# Fitting a helical minibinder to the Shiga toxin A subunit

This site on the Shiga toxin A subunit from Enterobacterales poses a problem of mixed chemistry. Aromatic and aliphatic patches lie among many acidic side chains, so a binder has to cover greasy surfaces while leaving charges with water or a partner. Every structure and every verdict on binding here is a computational estimate, not a measurement.

Target sequence: MKKIILLALLSISFNAFTSVKPEECIPVEEDVGIATLFTMVEDFDIPIAQVDRSKTKARILYTEPVNHKLALIYGKKERILSGGEMSDDKTTAEQYAEGFMWNNAKNIIVKYNFYNYQGKENILIISAFVSDTDCAVRWNGYVVVKREF

Starting binder: KKISFTFLILRLIFAARKFAMLLKFLRLEKKDGGVDAEPIMKKLSEAKEEIEELIEEVEDNDDDDDDDRGHYLKIISKMIRRFYELFEDFEELR

Predicted starting complex, target first:
């Protein structure tokens, strides 16, 4: 454990010991972008190969610290959803909410512009929790602003 | 500072969700003939290593201060079994 953990920390994870900024989480190849792209292509029934990811734009519209009341909203949702594969029977909404507040977590509202290779545009606005150490605290959902493909 | 079983369970739950999502994305890339699978493969390998480190922390945890120890160990064992199933699925897709 000790030697393996030390080697992994030294060689692999720059983000494990430096503060991660929300702007670093949102490119289409990073965790928030990947979750948004995956969800869009699944929900819209679009072949992923039709999306020109080199043209994808992402912009943070709003950032709000995750306080206990906000975290508890999603903690309650997570307890309901976690009746599935990885849930535990005693992880309560309050315990989920605690996890969502770790490491100075923020709720970010992000606008994504996606394009296909014909120049058609989809626009989504999404909410996600990101922290100082983790881009994948919770992806919270989206609304569709525009759908051309 | 010592990490509680609750903290470890929550980290495992978050890591499992990330891994499962990335794995579904990899399946979609392979199914639809995408050419950009390498970034997802890298993220899956990194997430697998993170999960393996978390599992090792659970096994090394000196946790005689938690009255719910038996309950948490049952949950963690179920999660570890599920992780190895997901890792096998990942290996089949490589």
């Amino acid at each position: 454990m000790k030697k393996i953990i030390l080697l992994a920390l030294l060689s692999i994870s720059f983000n494990a010991f430096t503060s991660v900024k929300p702007e670093e989480c949102i490119p289409v190849e990073e965790d928030v972008g990947i979750a948004t792209l995956f969800t869009m292509v699944e929900d819209f029934d679009i072949p992923i190969a039709q999306v020109d990811r080199s043209k994808t734009k992402a912009r943070i519209l709003y950032t709000e610290p995750v306080n206990h009341k906000l975290a508890l909203i999603y903690g309650k949702k997570e307890r309901i959803l976690s009746g599935g594969e990885m849930s535990d029977d005693k992880t309560t909404a309050e315990q989920y909410a605690e996890g969502f507040m770790w490491n100075n977590a923020k709720n970010i509202i992000v606008k994504y512009n996606f394009y296909n290779y014909q120049g058609k545009e989809n626009i989504l606005i999404i909410s996600a929790f990101v922290s100082d150490t983790d881009c994948a605290v919770r992806w919270n959902g989206y609304v569709v602003v525009k759908r051309e493909f | 500072k010592k990490i509680s079983f609750t903290f470890l369970i929550l980290r495992l739950i978050f890591a499992a969700r990330k891994f499962a999502m990335l794995l579904k994305f990899l399946r979609l890339e392979k199914k639809d003939g995408g050419v950009d699978a390498e970034p997802i493969m890298k993220k899956l390998s990194e997430a697998k290593e993170e999960i393996e480190e978390l599992i090792e922390e659970v096994e090394d945890n000196d946790d005689d201060d938690d009255d719910d120890r038996g309950h948490y160990l049952k949950i963690i064992s179920k999660m570890i079994r599920r992780f190895y199933e997901l890792f096998e699925d990942f290996e089949e897709l490589r």

The binder has 94 residues in three helices, with helix 1 supplying most of the interface. Each mutant is made from the parent, the best design so far. Replaced residues always belong to the binder.

## 1. Positions 9, 24 and 28

Problem: In helix 1, I9 grazes target T91, while K24 and L28 rest against target F38. Do I to H at position 9, K to V at 24 and L to F at 28 reduce binding?

Solution: Yes, predicted binding falls sharply. No reliable pose emerges, so the contacts cannot say which replacement is responsible.

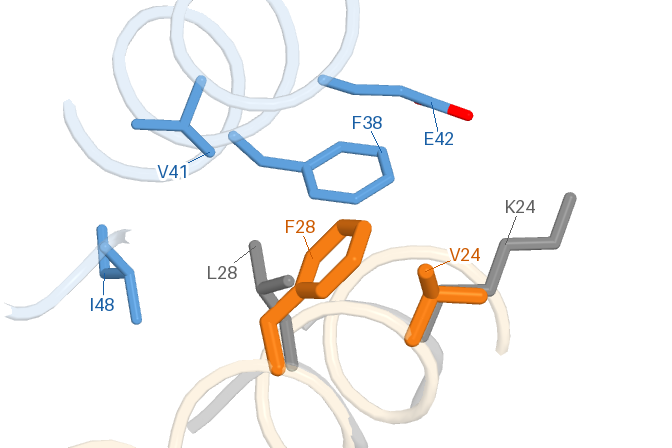
K to V at 24 and L to F at 28 near target F38 and E42, with old side chains gray, new ones orange and target residues blue. Here and below, any dashes link polar atoms that lie close in one sampled model; some don't hold up in repeat predictions, and the text doesn't count them.

## 2. Position 7

Problem: F7, early in helix 1, lies against target W102. Does F to L at position 7 disrupt association?

Solution: No, modelled association improves, and this mutant becomes the parent. L7 keeps the contact, and binder R11 joins it. The smaller leucine may leave its neighbour room to reach the tryptophan.

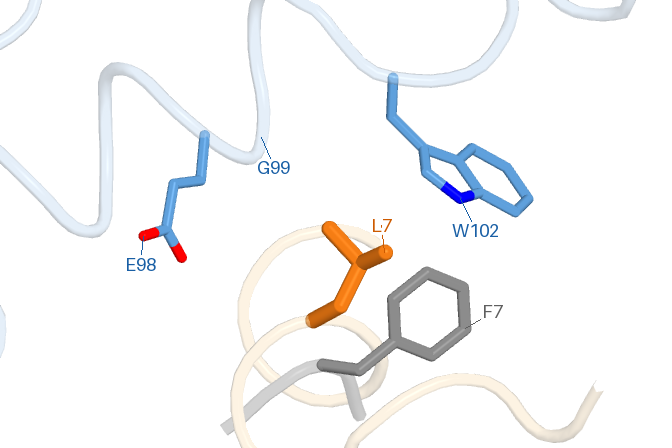
F to L at 7, beside target E98, G99 and W102.

## 3. Position 91

Problem: E91, in helix 3, has no lasting contact with the target. In which direction does E to K at position 91 push binding?

Solution: Steeply downward, in the prediction. K91 also makes no steady contact, and the interface does not explain the loss.

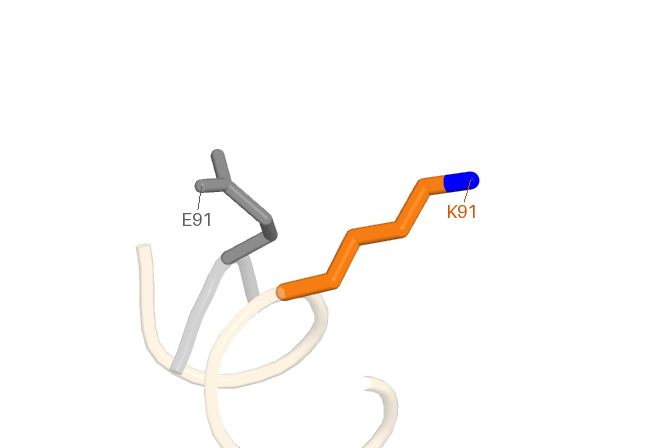
E to K at 91, with no target residue near enough to draw.

## 4. Position 13

Problem: I13, in helix 1, only brushes target M86. Would I to K at position 13 make the binder better?

Solution: Probably not; it looks far worse, with no dependable pose. One possibility is that lysine's charge is costly in this partly sheltered spot.

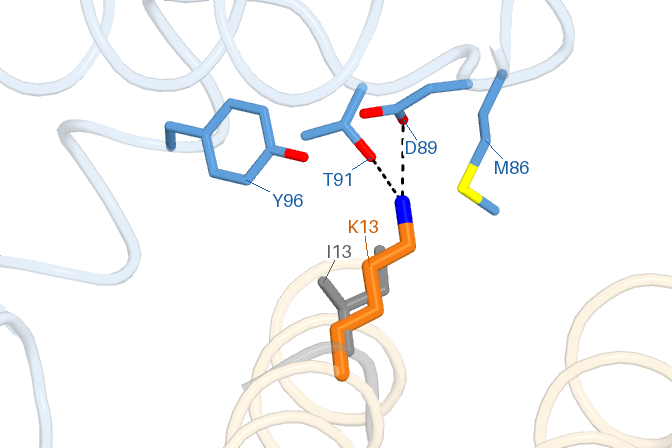
I to K at 13, near target M86, T91 and Y96.

## 5. Positions 7, 10 and 24

Problem: Along helix 1, L7 meets target W102, L10 meets target Q95 and Y96, and K24 meets target F38. With L to I at position 7, L to F at 10 and K to R at 24, does the mutant bind more tightly than its parent?

Solution: No; predicted binding is weaker. F10 adds target T91 and R24 forms a salt bridge with target E42, but I7 only skims target E98 and W102. Looser packing there may outweigh the gains.

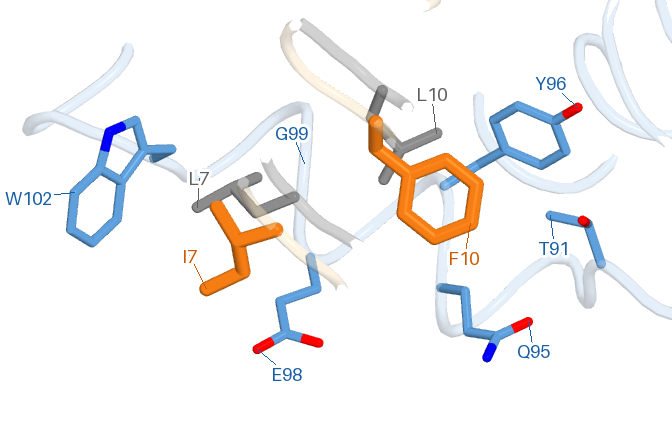
L to I at 7 and L to F at 10, near target Q95, Y96 and W102.

## 6. Positions 18, 43 and 56

Problem: K18 in helix 1 pairs with target D31. In helix 2, K43 pairs with target E30 and D31, and E56 touches target K3 and I4. Do K to M at position 18, K to Y at 43 and E to K at 56 reduce binding?

Solution: Yes, computed binding drops greatly, and the pose is uncertain. Removing two positive partners of the acidic patch is a plausible cause, though no replacement is tested alone.

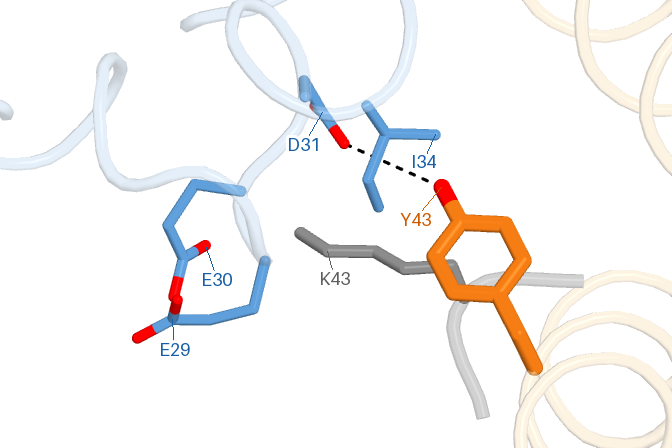
K to Y at 43, near target E30, D31 and I34.

## 7. Positions 28, 53 and 56

Problem: L28 contacts target F38, while in helix 2, E53 touches target L7 and E56 touches target K3 and I4. Do L to F at position 28 and E to D at both 53 and 56 disrupt association?

Solution: Yes, severely, according to the prediction. F28 reaches target F38 and E42, but neither aspartate holds a contact. Aspartate's shorter reach and weaker preference for helices may matter, as may the bulkier ring.

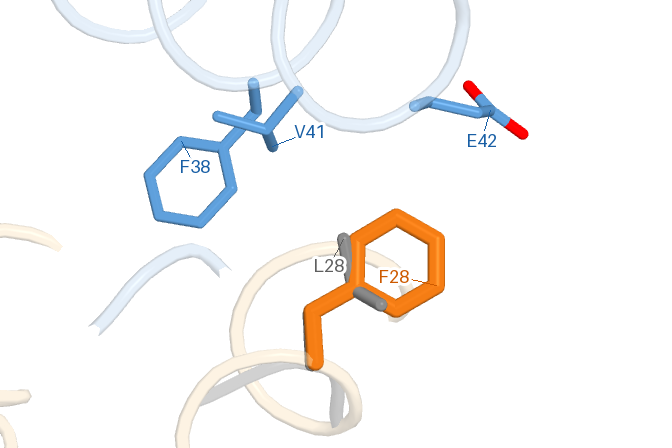
L to F at 28, beside target F38, V41 and E42.

## 8. Positions 18, 80 and 83

Problem: K18 pairs with target D31 and touches target A136. In helix 3, I80 has no steady partner and F83 leans on target M86. In which direction do K to R at position 18, I to R at 80 and F to L at 83 push binding?

Solution: Upward, as modelled, and all three carry forward. R18 keeps both partners and adds packing against target D31, while binder Y72 gains a hydrogen bond to target Q95. Neither R80 nor L83 holds the target. Arginine's broad charged group may suit this patch, but its contribution is not isolated.

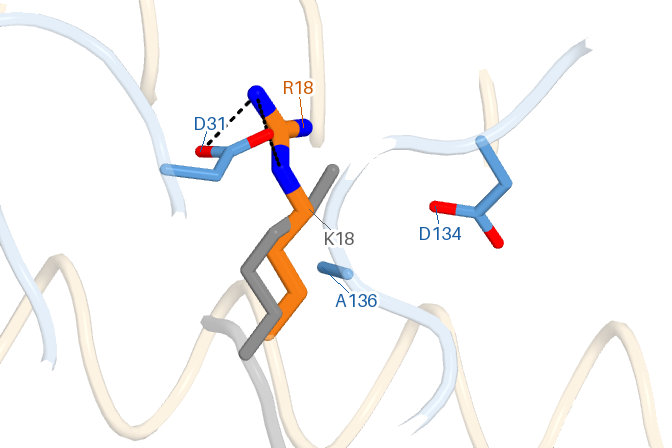
K to R at 18, near target D31, D134 and A136.

## 9. Positions 21, 32 and 43

Problem: In helix 1, M21 covers target I34 and A35, and D32 sits against target P47 and I48. K43 pairs with target E30. Would M to L at position 21, D to Q at 32 and K to I at 43 improve the binder?

Solution: Probably not; it looks worse. L21 loses contact, Q32 retains only a hydrogen bond to the target's I48 backbone, and I43 touches target E30 and D31 without offsetting their charge. Lost packing and the missing salt bridge could both contribute.

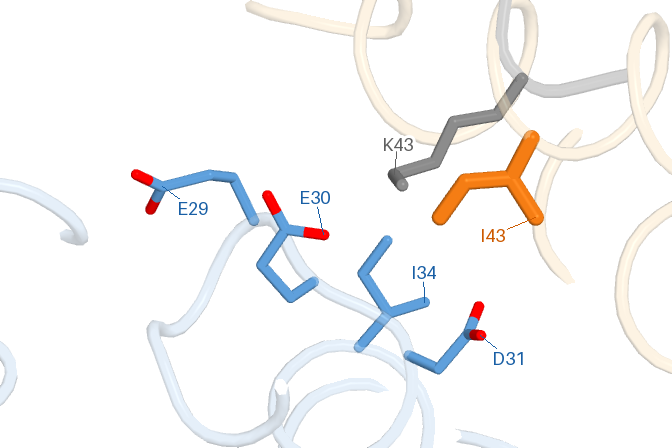
K to I at 43, near target E30, D31 and I34.

## 10. Positions 22, 24 and 32

Problem: In helix 1, L22 touches target I34, K24 touches target F38, and D32 touches target P47 and I48. Does the mutant with L to K at position 22, K to R at 24 and D to Q at 32 bind more tightly?

Solution: No; binding is expected to weaken. K22 pairs with target D31, binder R18 switches to target D134, and R24 pairs with target E42. Packing on target I34, P47 and I48 thins, suggesting that the new salt bridges do not repay what is lost.

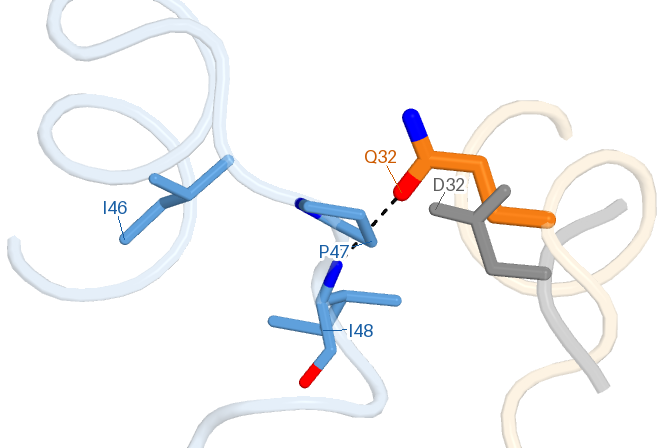
D to Q at 32, beside target I46, P47 and I48.

## 11. Positions 7, 32 and 75

Problem: L7 contacts target E98 and W102, D32 contacts target P47 and I48, and I75 in helix 3 contacts target D88. Do L to A at position 7, D to E at 32 and I to K at 75 reduce binding?

Solution: No, predicted binding holds about level, and the parent stays. A7 still meets target W102, E32 keeps the backbone hydrogen bond, and K75 still meets target D88. These surviving contacts may be enough.

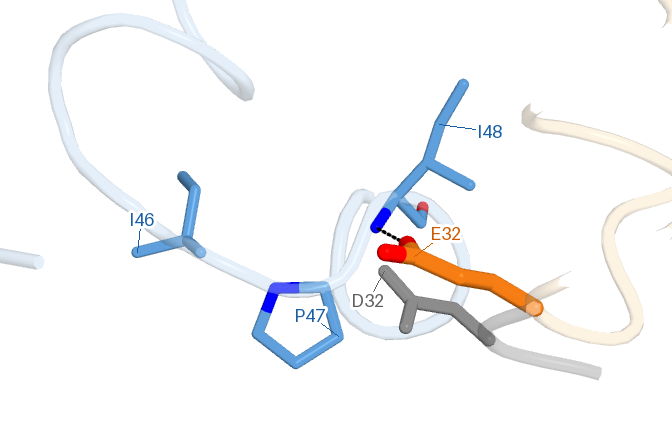
D to E at 32, beside target I46, P47 and I48.

## 12. Positions 10, 24 and 90

Problem: L10 rests on target Q95 and Y96, and K24 on target F38. F90 in helix 3 has no steady target contact. Do L to I at position 10, K to R at 24 and F to Y at 90 disrupt association?

Solution: No, computed association strengthens, giving a new parent. I10 fits against target T91 and Y96, R24 pairs with target E42, and Y90 stays off the interface. Binder K1 also reaches target W102. R24 makes the same bridge in two losing mutants, so the gain probably depends on the accompanying replacements.

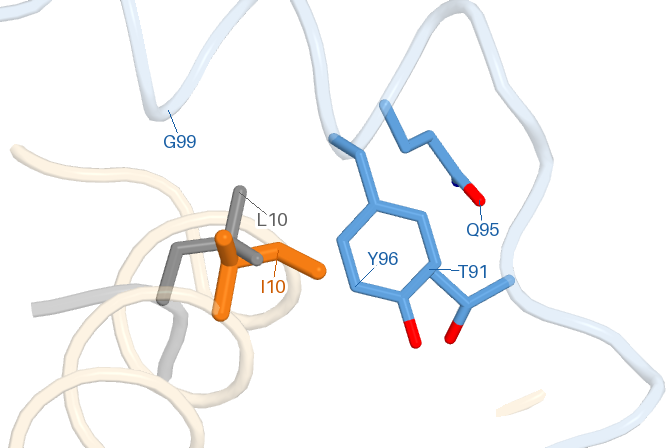
L to I at 10, near target T91, Q95 and Y96.

## 13. Positions 7, 11 and 34

Problem: L7 lies on target W102, which R11 brushes. G34, in a loop, grazes target I48, A49 and R53. In which direction do L to Q at position 7, R to W at 11 and G to M at 34 push binding?

Solution: Far downward, as modelled. Q7 and W11 touch target W102 and M34 touches target A49, but the pose shifts, and binder K1 and I3 lose the target's tryptophan. The added bulk may unseat the helix.

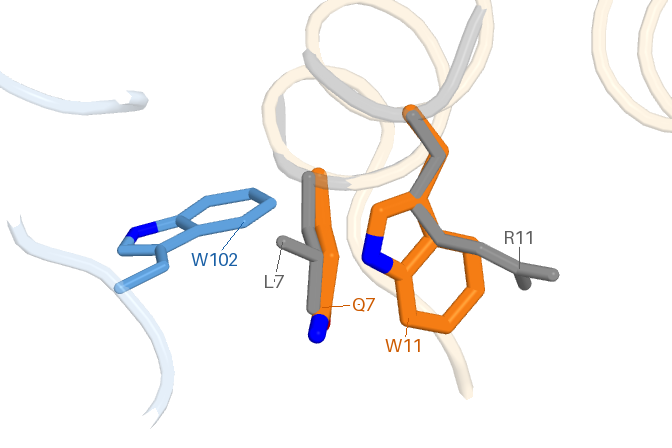
L to Q at 7 and R to W at 11 near target W102, with the old binder overlaid on the new pose.

## 14. Positions 18, 24 and 71

Problem: R18 and R24 pair with target D31 and E42, respectively. H71 in helix 3 hydrogen-bonds to target D88 and touches target K90. Would R to I at position 18, R to H at 24 and H to F at 71 make a better binder?

Solution: Probably not; it looks much worse and adopts a different pose. I18 now meets target E78, H24 meets target W102, and F71 lands around target F38. The lost polar contacts may together have set the binder's orientation.

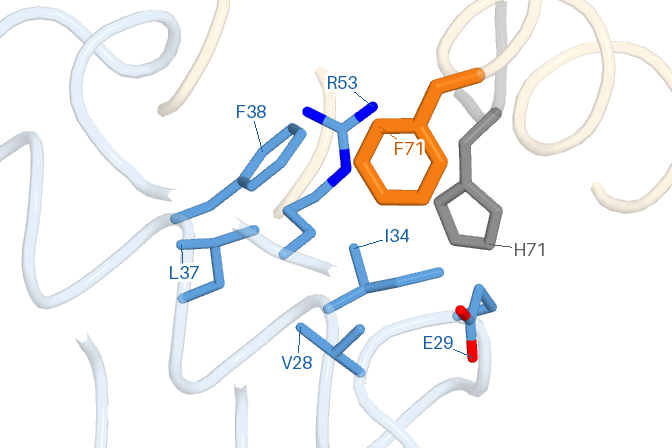
H to F at 71 near target E29, L37, F38 and R53, with the old binder overlaid on the new pose.

## 15. Position 25

Problem: F25, in helix 1, nestles against target I34, A35 and F38. Does F to P at position 25 give tighter binding than the parent?

Solution: No; predicted binding is far weaker. P25 still touches target I34 and F38 but loses A35, and binder K1 leaves target W102. Proline offers less surface and lacks a backbone hydrogen-bond donor, so it probably weakens both packing and helix.

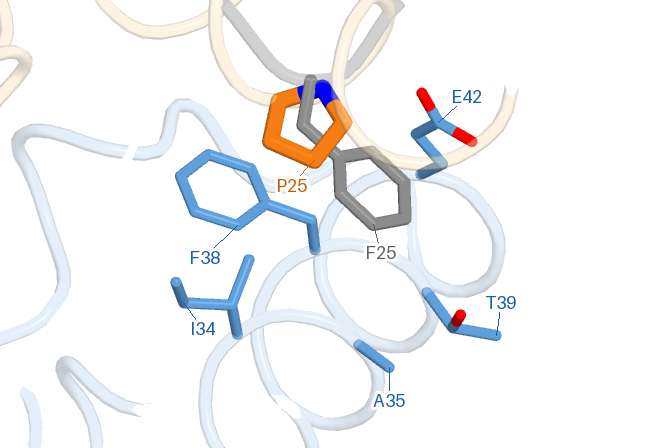
F to P at 25, near target I34, A35 and F38.

## What this target wants

The best design is mutant 12, predicted to be far better than the start. It carries L7, I10, R18, R24, R80, L83 and Y90.

Final sequence: KKISFTLLIIRLIFAARRFAMLLRFLRLEKKDGGVDAEPIMKKLSEAKEEIEELIEEVEDNDDDDDDDRGHYLKIISKMRRRLYELFEDYEELR

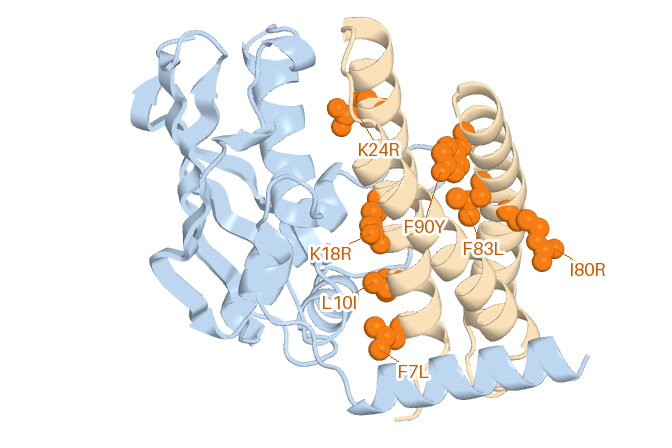
The final complex, with the target pale blue, the binder pale orange and side chains that differ from the start as orange spheres.

The predictions favor an unbroken helix 1 with a nonpolar face. Leucine is preferred over phenylalanine at binder position 7, against target W102. Binder I10 and F14 cover the region around target Y96, while F25 and L28 cover the patch around target F38.

Around that face, they favor positive side chains opposite target acids: binder R18 with D31, R24 with E42, and K43 with E30 and D31. Binder H71 adds a hydrogen bond to target D88. These preferences rest on combined replacements, so each is tentative.

The predictions argue against proline at binder position 25, lysine at 13 or 91, and trading the charged anchors for hydrophobic side chains. They also suggest judging each new contact by the packing it displaces.